# Side-chain requirements of a minibinder for a hydrogenase maturation endopeptidase

The starting design was a 74-residue minibinder that rested two helices against a largely helical surface of its target, a HyaD/HybD family hydrogenase maturation endopeptidase from Desulfobacterales. All structures and binding outcomes described here were predictions drawn from modelled interfaces, not measurements.

Target sequence: MANNIAGPDPDVSLSKELSHQPNRDVLILGIGNILLSDEGAGIKALEILRERYSVPDQVELIDGGTIGFELLYNIENRSHLIIVDAVKSGKPPGTVVRINDPHAFFQKKISPHQIGLCDVLALADISNALPKNMVLFGIEPKHVSTGLDISPEVKKGIYTVVDEIAVYLRNINLSL

Starting binder sequence: MSERIKRYVKKLKELAEKNDIELILGAEGEDPDAFLLLLARALRSMKELIKTGDVDIVFSLEDDGSYVKVRKKN

This is the structural model for those sequences.
């Protein structure tokens, strides 16, 4: 029997239960809204990553599309935080940008769906629990209207981001 | 109020005292995630006030009566 996930004490908090699992130092956080077309790009990237790769035990993938402060508990004290999100920067649709200081980036230019993440990072920071290494892979959206479809340009950008994540993980001695 | 939320409240109050900022916290409501949102907004407002010196900011969350207010002490 390998399913003793709750441990011997069922009253243990979720954060204590996560501490009884293998240390998941790397968090890949997809944010956005899948009901708004290309604003779902960050979450779609997680789906594609899972389809194309076998994700190692040290890496956790979290869908942050519903921004609750549970993200704070998941972000705190990680060695690496990799964020994937749709980012408007005035570039052609599907353009991928890498931002090596997303905490500073979000303080200057944020969209409404990024406000919650900015707030979560600020609380982690004041508690000295901010991840030591953070990167944002931004994908320029084309369409943000109601819909489930990702535009072809943005989908190409998503595949680029997935490949960049694989490179990032190899650079910290993890393989997909 | 959980111990983790109490810790955030303590850190915000320490930051406010260090910078002569008045931090006013209303009653904590039933939703701890809404209260964390108020704390995060208060933190963002305090950082902006520290940076610029210019802004009194009031936040309210009406459904359960909780609120936060941030302003410069005089």
């Amino acid at each position: 029997m390998a399913n003793n996930i709750a441990g011997p004490d069922p009253d243990v908090s979720l954060s204590k239960e996560l501490s009884h699992q293998p240390n998941r130092d790397v968090l890949i956080l997809g944010i956005g809204n899948i009901l708004l077309s290309d604003e779902g790009a960050g979450i779609k990237a997680l789906e594609i990553l899972r389809e194309r790769y076998s994700v190692p035990d040290q890496v956790e993938l979290i869908d942050g599309g519903t921004i609750g402060f549970e993200l704070l508990y998941n972000i705190e004290n990680r060695s690496h935080l990799i964020i994937v999100d749709a980012v408007k920067s005035g570039k052609p649709p599907g353009t991928v940008v890498r931002i090596n200081d997303p905490h500073a980036f979000f303080q200057k230019k944020i969209s409404p769906h990024q406000i919650g993440l900015c707030d979560v990072l600020a609380l982690a920071d004041i508690s000295n629990a901010l991840p030591k290494n953070m990167v944002l892979f931004g994908i320029e959206p084309k369409h943000v209207s109601t819909g489930l479809d990702i535009s072809p340009e943005v989908k190409k950008g998503i595949y680029t981001v997935v490949d960049e994540i694989a490179v990032y993980l190899r650079n910290i001695n993890l393989s997909l | 109020m959980s111990e983790r939320i109490k810790r955030y409240v303590k850190k915000l109050k320490e930051l406010a005292e260090k910078n002569d900022i008045e931090l006013i916290l209303g009653a904590e409501g039933e939703d701890p995630d809404a209260f964390l949102l108020l704390l995060a907004r208060a933190l963002r407002s305090m950082k902006e006030l520290i940076k610029t010196g210019d802004v009194d900011i009031v936040f309210s969350l009406e459904d359960d009566g909780s609120y936060v207010k941030v302003r410069k002490k005089n």

On the binder's first helix, Arg4 lay against target Tyr73, while Tyr8 touched target Leu72 and Ser127 and hydrogen-bonded to target Glu76. Binder Lys11, Leu12 and Leu15 gathered around target Ile126. On the second helix, Leu36 and Leu37 met target Phe69, Ala40 sat against target Phe69, Asp119 and Leu123, and Leu43 covered target Ala122, Leu123 and Ile126. Binder Arg44 formed a salt bridge with target Asp119. Each step applied replacements to the best binder so far, termed the baseline.

## The helical contact face

Following R4K, L12S, L37V and A40E in step 1, the binder was predicted to bind far less tightly. It could not be placed reliably on the target. Smaller side chains at positions 12 and 37 may have weakened packing, and Glu40 may have been repelled by target Asp119, but these effects could not be separated.

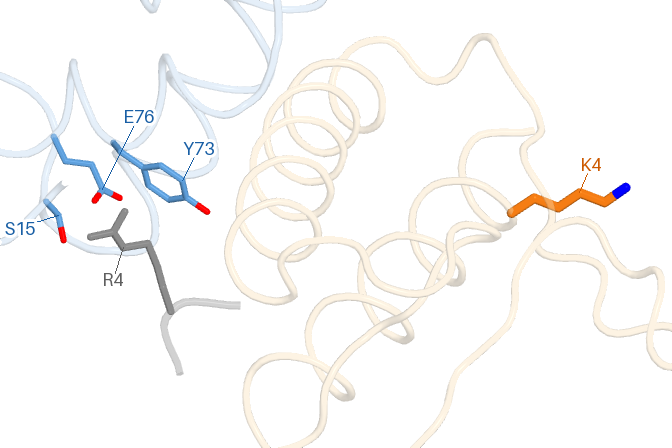
R4K overlaid on the earlier pose near target Ser15, Tyr73 and Glu76, with the old side chain gray, the new one orange and target residues blue. In every panel, a dashed line is a polar contact in that particular model; a bond that most other predictions lack is treated as absent in the text.

For the A40V variant of step 2, the predicted strength of binding shrank sharply. Again, no dependable pose emerged. Valine adds only two methyl groups, which suggested that Ala40 had little spare room against target Phe69, Asp119 and Leu123, although valine's lower preference for helices may also have mattered.

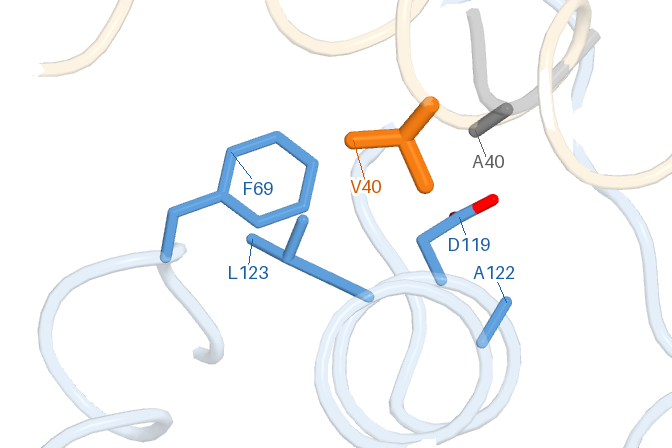
A40V among target Phe69, Asp119, Ala122 and Leu123.

The R44L variant of step 3, set against the baseline, was a far stronger binder in the model. Position 44 exchanged its salt bridge to target Asp119 for packing against target Gln107 and Ala122, and the pose shifted. Binder Tyr8 left target Leu72, Glu76 and Ser127 for Leu123 and Ile126, while binder Leu37 reached target Asp119. A compact nonpolar side chain probably allowed the helix to seat more favorably. This variant became the baseline.

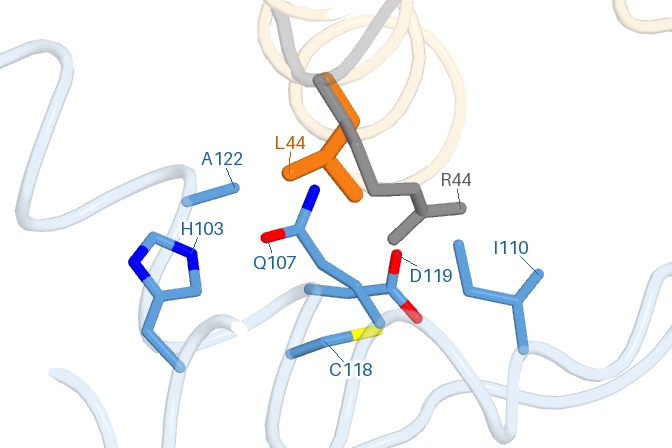
R44L, with the old binder overlaid on the new pose, near target His103, Gln107, Ile110, Cys118, Asp119 and Ala122.

## Around target Asp119 and Asp125

As far as predicted binding went, L43Y in step 4 was neutral. Tyrosine kept leucine's contacts with target Ala122, Asp125 and Ile126 and added a hydrogen bond to that aspartate, while binder Phe59 lost contact with target Pro112. The new bond may have done little more than replace bonds to water. The replacement was not retained.

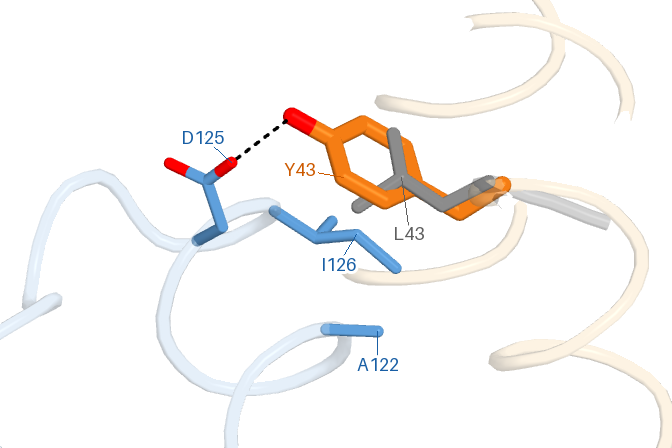
L43Y beside target Ala122, Asp125 and Ile126.

After L37M, R41K, L43D and K47N in step 5, the binder was expected to hold the target much less tightly. Its position was uncertain. In the baseline, Arg41 had formed a salt bridge with target Asp119 and hydrogen bonds to the target backbone at Ser111 and Gln114, while Lys47 had paired with target Asp125. Lysine cannot reproduce arginine's spread of hydrogen bonds, and Asp43 with Asn47 made the surface facing target Asp125 more negative. Either change could have contributed.

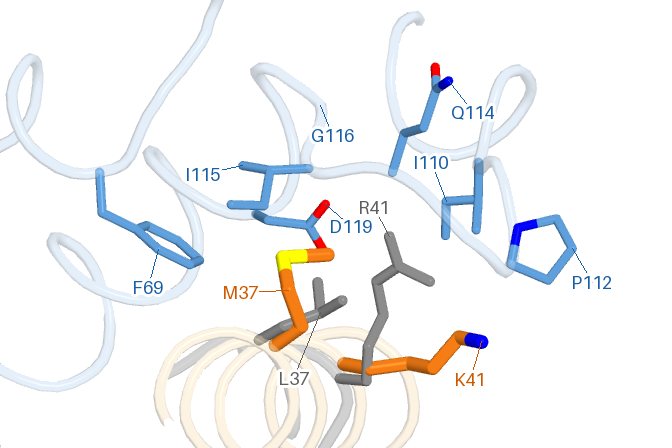
R41K and L37M overlaid on the earlier pose, with target residues including Phe69, Gln114, Ile115 and Asp119.

With L23F, R41H, L43Y and D56K in step 6, computed binding strength persisted at about its previous level, and the baseline stood. His41 lacked arginine's backbone bonds but hydrogen-bonded to target Asp119 and lay against target Ile110 and Pro112. Binder Tyr43 again bonded to target Asp125, and binder Asp33, Leu37 and Leu44 gained contacts with target Ile115, His113 and Ile110, respectively. These gains perhaps compensated for the missing arginine. Positions 23 and 56 made no lasting target contact.

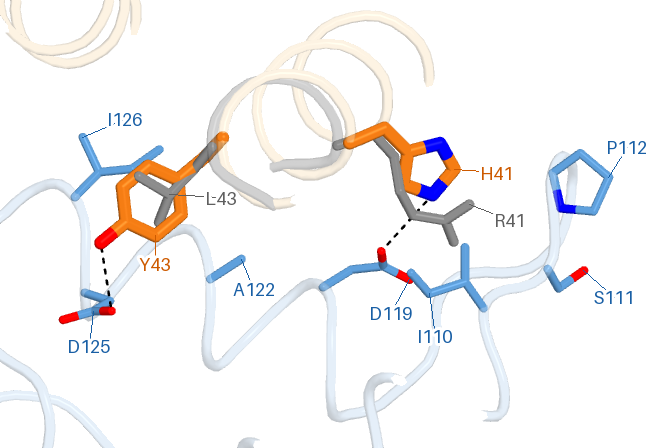
R41H and L43Y with target residues including Ile110, Pro112, Asp119 and Asp125.

## The margins of the interface

In step 7, the R7K variant was predicted to be roughly equivalent to the baseline and was not kept. Neither side chain engaged the target steadily, and the positive charge was conserved.

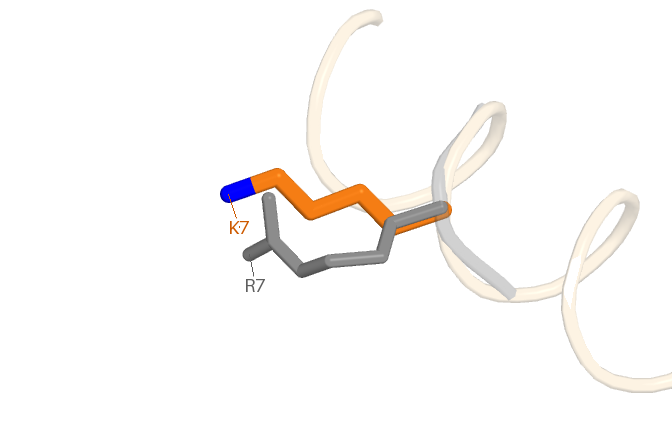
R7K, with no target residue near enough to draw.

For modelled binding, D31S in step 8 was detrimental. This binder loop position had no steady target contact before or after, so the contacts did not explain the loss.

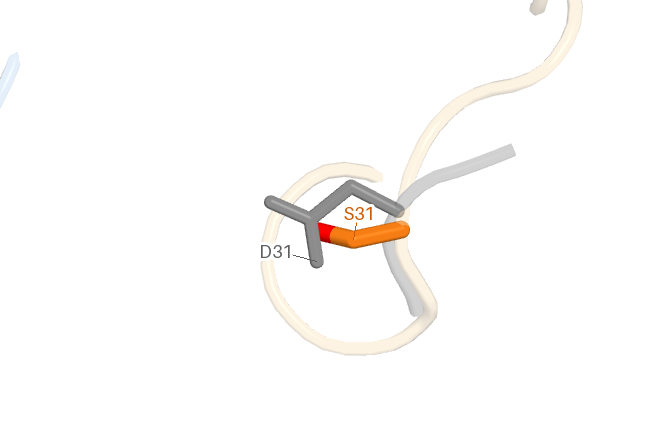
D31S, with no target residue within drawing distance.

Following D33F, L39M, L44T and E62N in step 9, much looser binding was predicted. Thr44 still touched target Gln107 but lost target Ala122, and Asn62 gave up the hydrogen bond and packing that Glu62 had made with target His113. Position 33 stayed against target Phe69, and position 39 still only grazed target Leu123 and Ile126. The losses at positions 44 and 62 were plausible causes, though neither was isolated.

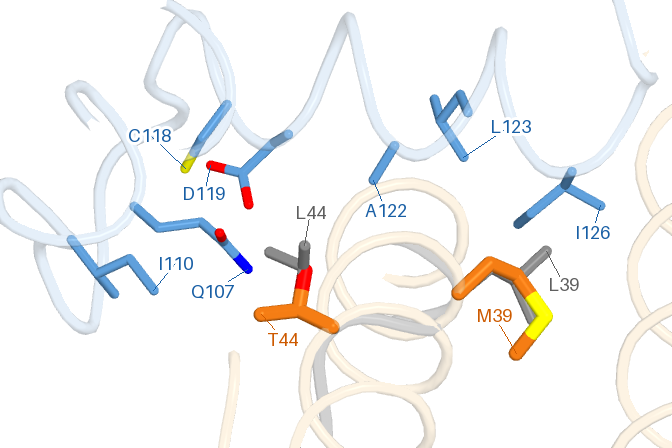
L44T and L39M with target residues including Gln107, Ala122, Leu123 and Ile126.

## Along target Phe69, Leu123 and Ile126

For the K11L, L36W, K47R and E62H variant of step 10, predicted binding strength fell steeply. The model gave no trustworthy arrangement of the complex. Binder Leu36 had fitted against target Phe69 and Leu123, where tryptophan may have been too bulky, but the other replacements also altered residues that had contacted target Ile126, Asp125 and His113.

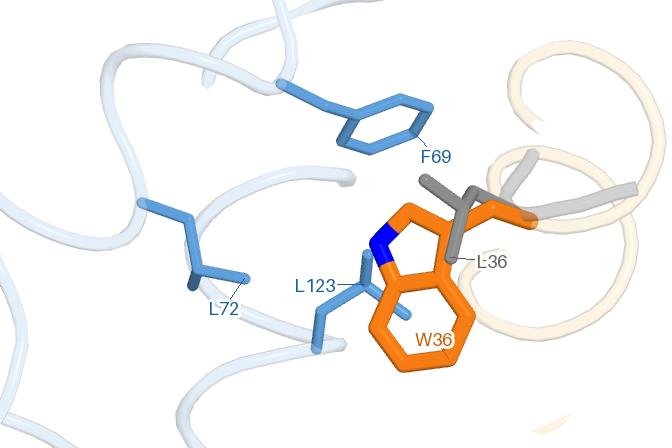
L36W overlaid on the earlier pose near target Phe69, Leu72 and Leu123.

The L12I, L36D, A40L and R41D variant of step 11 was computed to be a far weaker binder than the baseline. With its placement unresolved, only the former contacts offered clues. Asp36 would bring charge to a nonpolar patch, Leu40 would crowd the alanine site, and Asp41 would turn attraction to target Asp119 into repulsion.

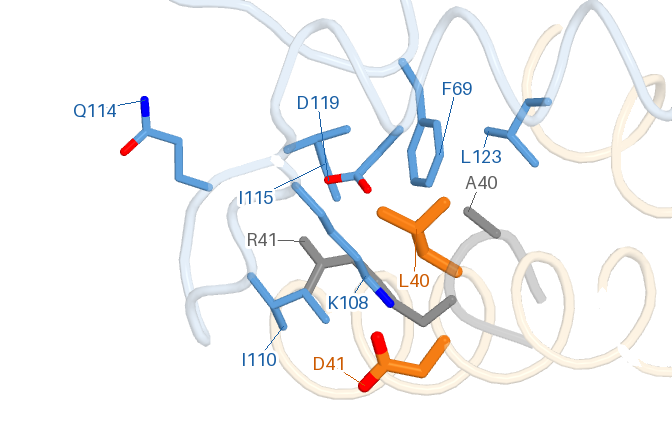
R41D and A40L with target residues including Phe69, Gln114, Asp119 and Leu123.

In step 12, K11N, L43Y, V55P and S66F were together beneficial to predicted binding, and all were carried forward. Where Lys11 had leaned on target Ile126, Asn11 hydrogen-bonded to that residue's backbone. Tyr43 added its bond to target Asp125, while positions 55 and 66 had no persistent target contact. Because L43Y alone had been neutral, the gain probably required at least one other replacement, through the new backbone bond or an effect on the binder's fold.

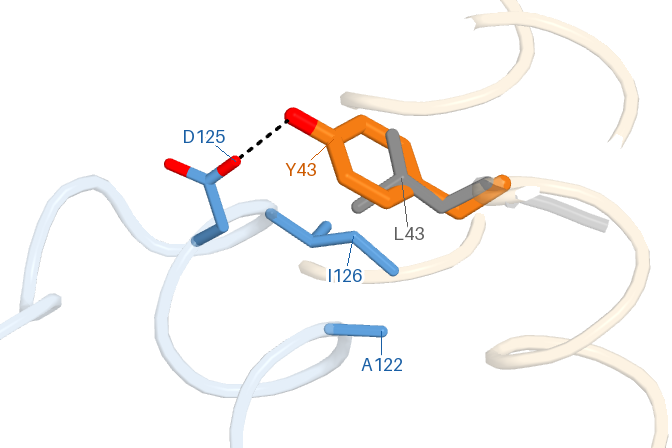
L43Y against target Ala122, Asp125 and Ile126.

After R7L, Y8F, A40V and Y43M in step 13, the binder was expected to bind far less tightly than the new baseline. No reliable pose was found. Methionine could not supply the hydroxyl that Tyr43 had offered target Asp125, but A40V was the likeliest cause, having been strongly unfavorable alone.

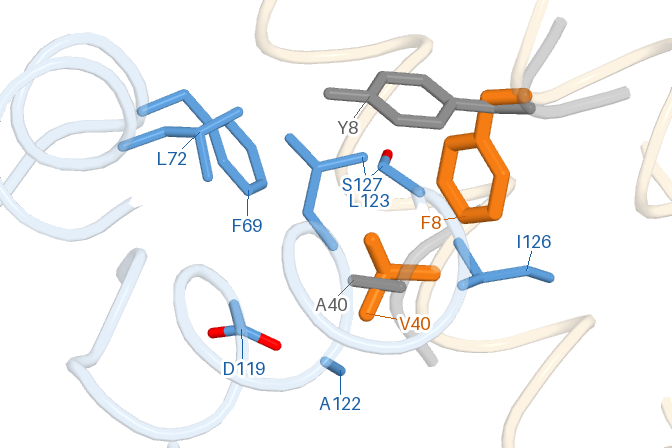
A40V and Y8F with target residues including Phe69, Asp119, Leu123 and Ile126.

## The binder helices and their supporting fold

For the L38I variant of step 14, modelled binding strength held about level, leaving the baseline unchanged. Neither isomer made sustained contact with the target, consistent with a conservative replacement outside the contact face.

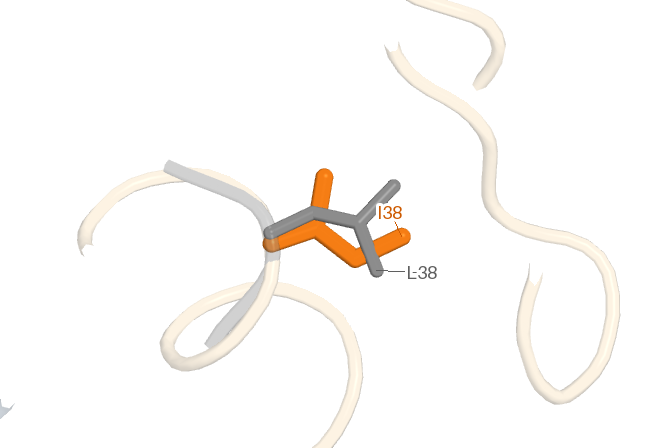
L38I, with no target residue close enough to show.

Set against the baseline, the R4M, Y8R, L36I and A40V variant of step 15 was a far weaker binder by prediction. Met4 lost arginine's salt bridge to target Glu76, while Arg8 formed one and also hydrogen-bonded to target Ser127 and the backbone of target Leu123. Ile36 kept leucine's partners, and Val40 additionally touched target Ala122. However, binder Arg41 lost its bond to target Gln114 and its packing against target Asp119, and binder Asn11 switched from target Ile126 to Ser127. Valine may have disturbed the seating of the helix more than the new polar contacts could repay.

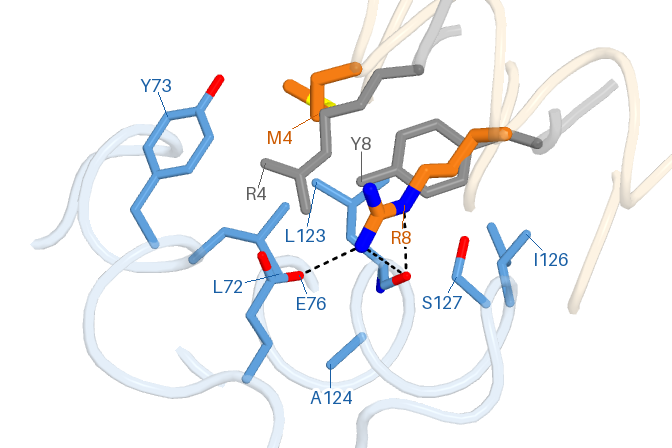
Y8R and R4M with target residues including Leu72, Tyr73, Glu76, Leu123 and Ser127.

In terms of computed binding, Y43I in step 16 was neutral and was not adopted. Isoleucine kept target Ala122 and Ile126 but exchanged target Asp125 for Leu123. Binder Leu44 gained target Cys118, while binder Leu12 lost target Ile126. The tyrosine hydrogen bond thus appeared dispensable when nonpolar packing remained.

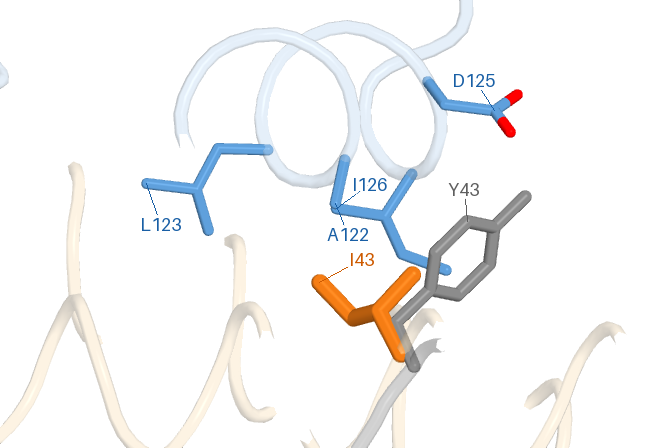
Y43I beside target Ala122, Leu123, Asp125 and Ile126.

Following L23F, G26K, L38I and M46I in step 17, the binder was predicted to bind more tightly, and the set was retained. None of these positions touched the target steadily, before or after. Binder Asp33 gained target Ile115, but it had also done so in steps 6 and 15 without overall improvement. The contacts therefore left the gain unexplained, although altered packing within the binder was possible.

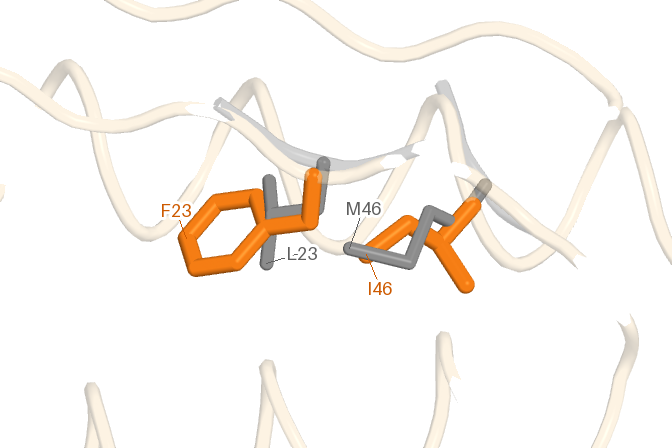
L23F and M46I, with no target residue near enough to appear.

## What the predictions favored

The design from step 17 was the best overall, with a confidently modelled interface and far stronger predicted binding than the start. It carried K11N, L23F, G26K, L38I, L43Y, R44L, M46I, V55P and S66F.

Final binder sequence: MSERIKRYVKNLKELAEKNDIEFILKAEGEDPDAFLLILARAYLSIKELIKTGDPDIVFSLEDDGFYVKVRKKN

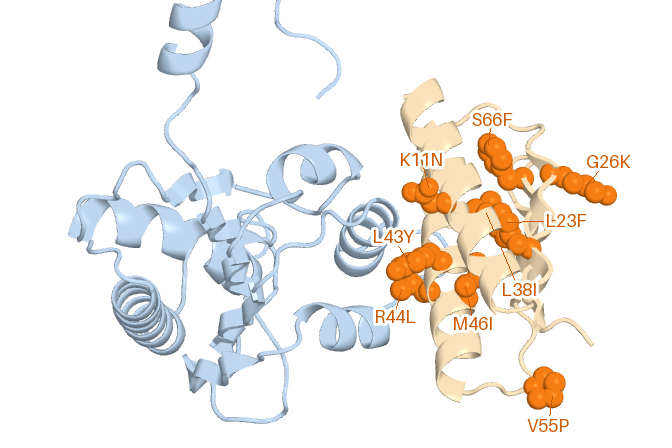
The whole final complex, with the target pale blue, the binder pale orange and side chains that differ from the start as orange spheres.

The predictions favored an interface carried by the binder's second helix, with a close-fitting nonpolar center. The clearest evidence supported leucine at position 44, against target Gln107 and Ala122, and alanine at position 40, against target Asp119 and Leu123. Binder Leu36 and Leu37 covered target Phe69, while position 43 accepted leucine, tyrosine or isoleucine. On the first helix, Tyr8 and Leu12 packed around target Ile126, and Asn11 bonded to its backbone.

Around this center, the favored design paired binder Arg4, Arg41 and Lys47 with target Glu76, Asp119 and Asp125, respectively. None of these pairs was tested alone, and histidine was tolerated at position 41 in one combination. The predictions argued most firmly against enlarging Ala40, since every such variant fared far worse. More tentatively, because the replacements came in groups, they discouraged acidic residues at positions 41 and 43, charge or great bulk at position 36, and a small polar side chain at position 44.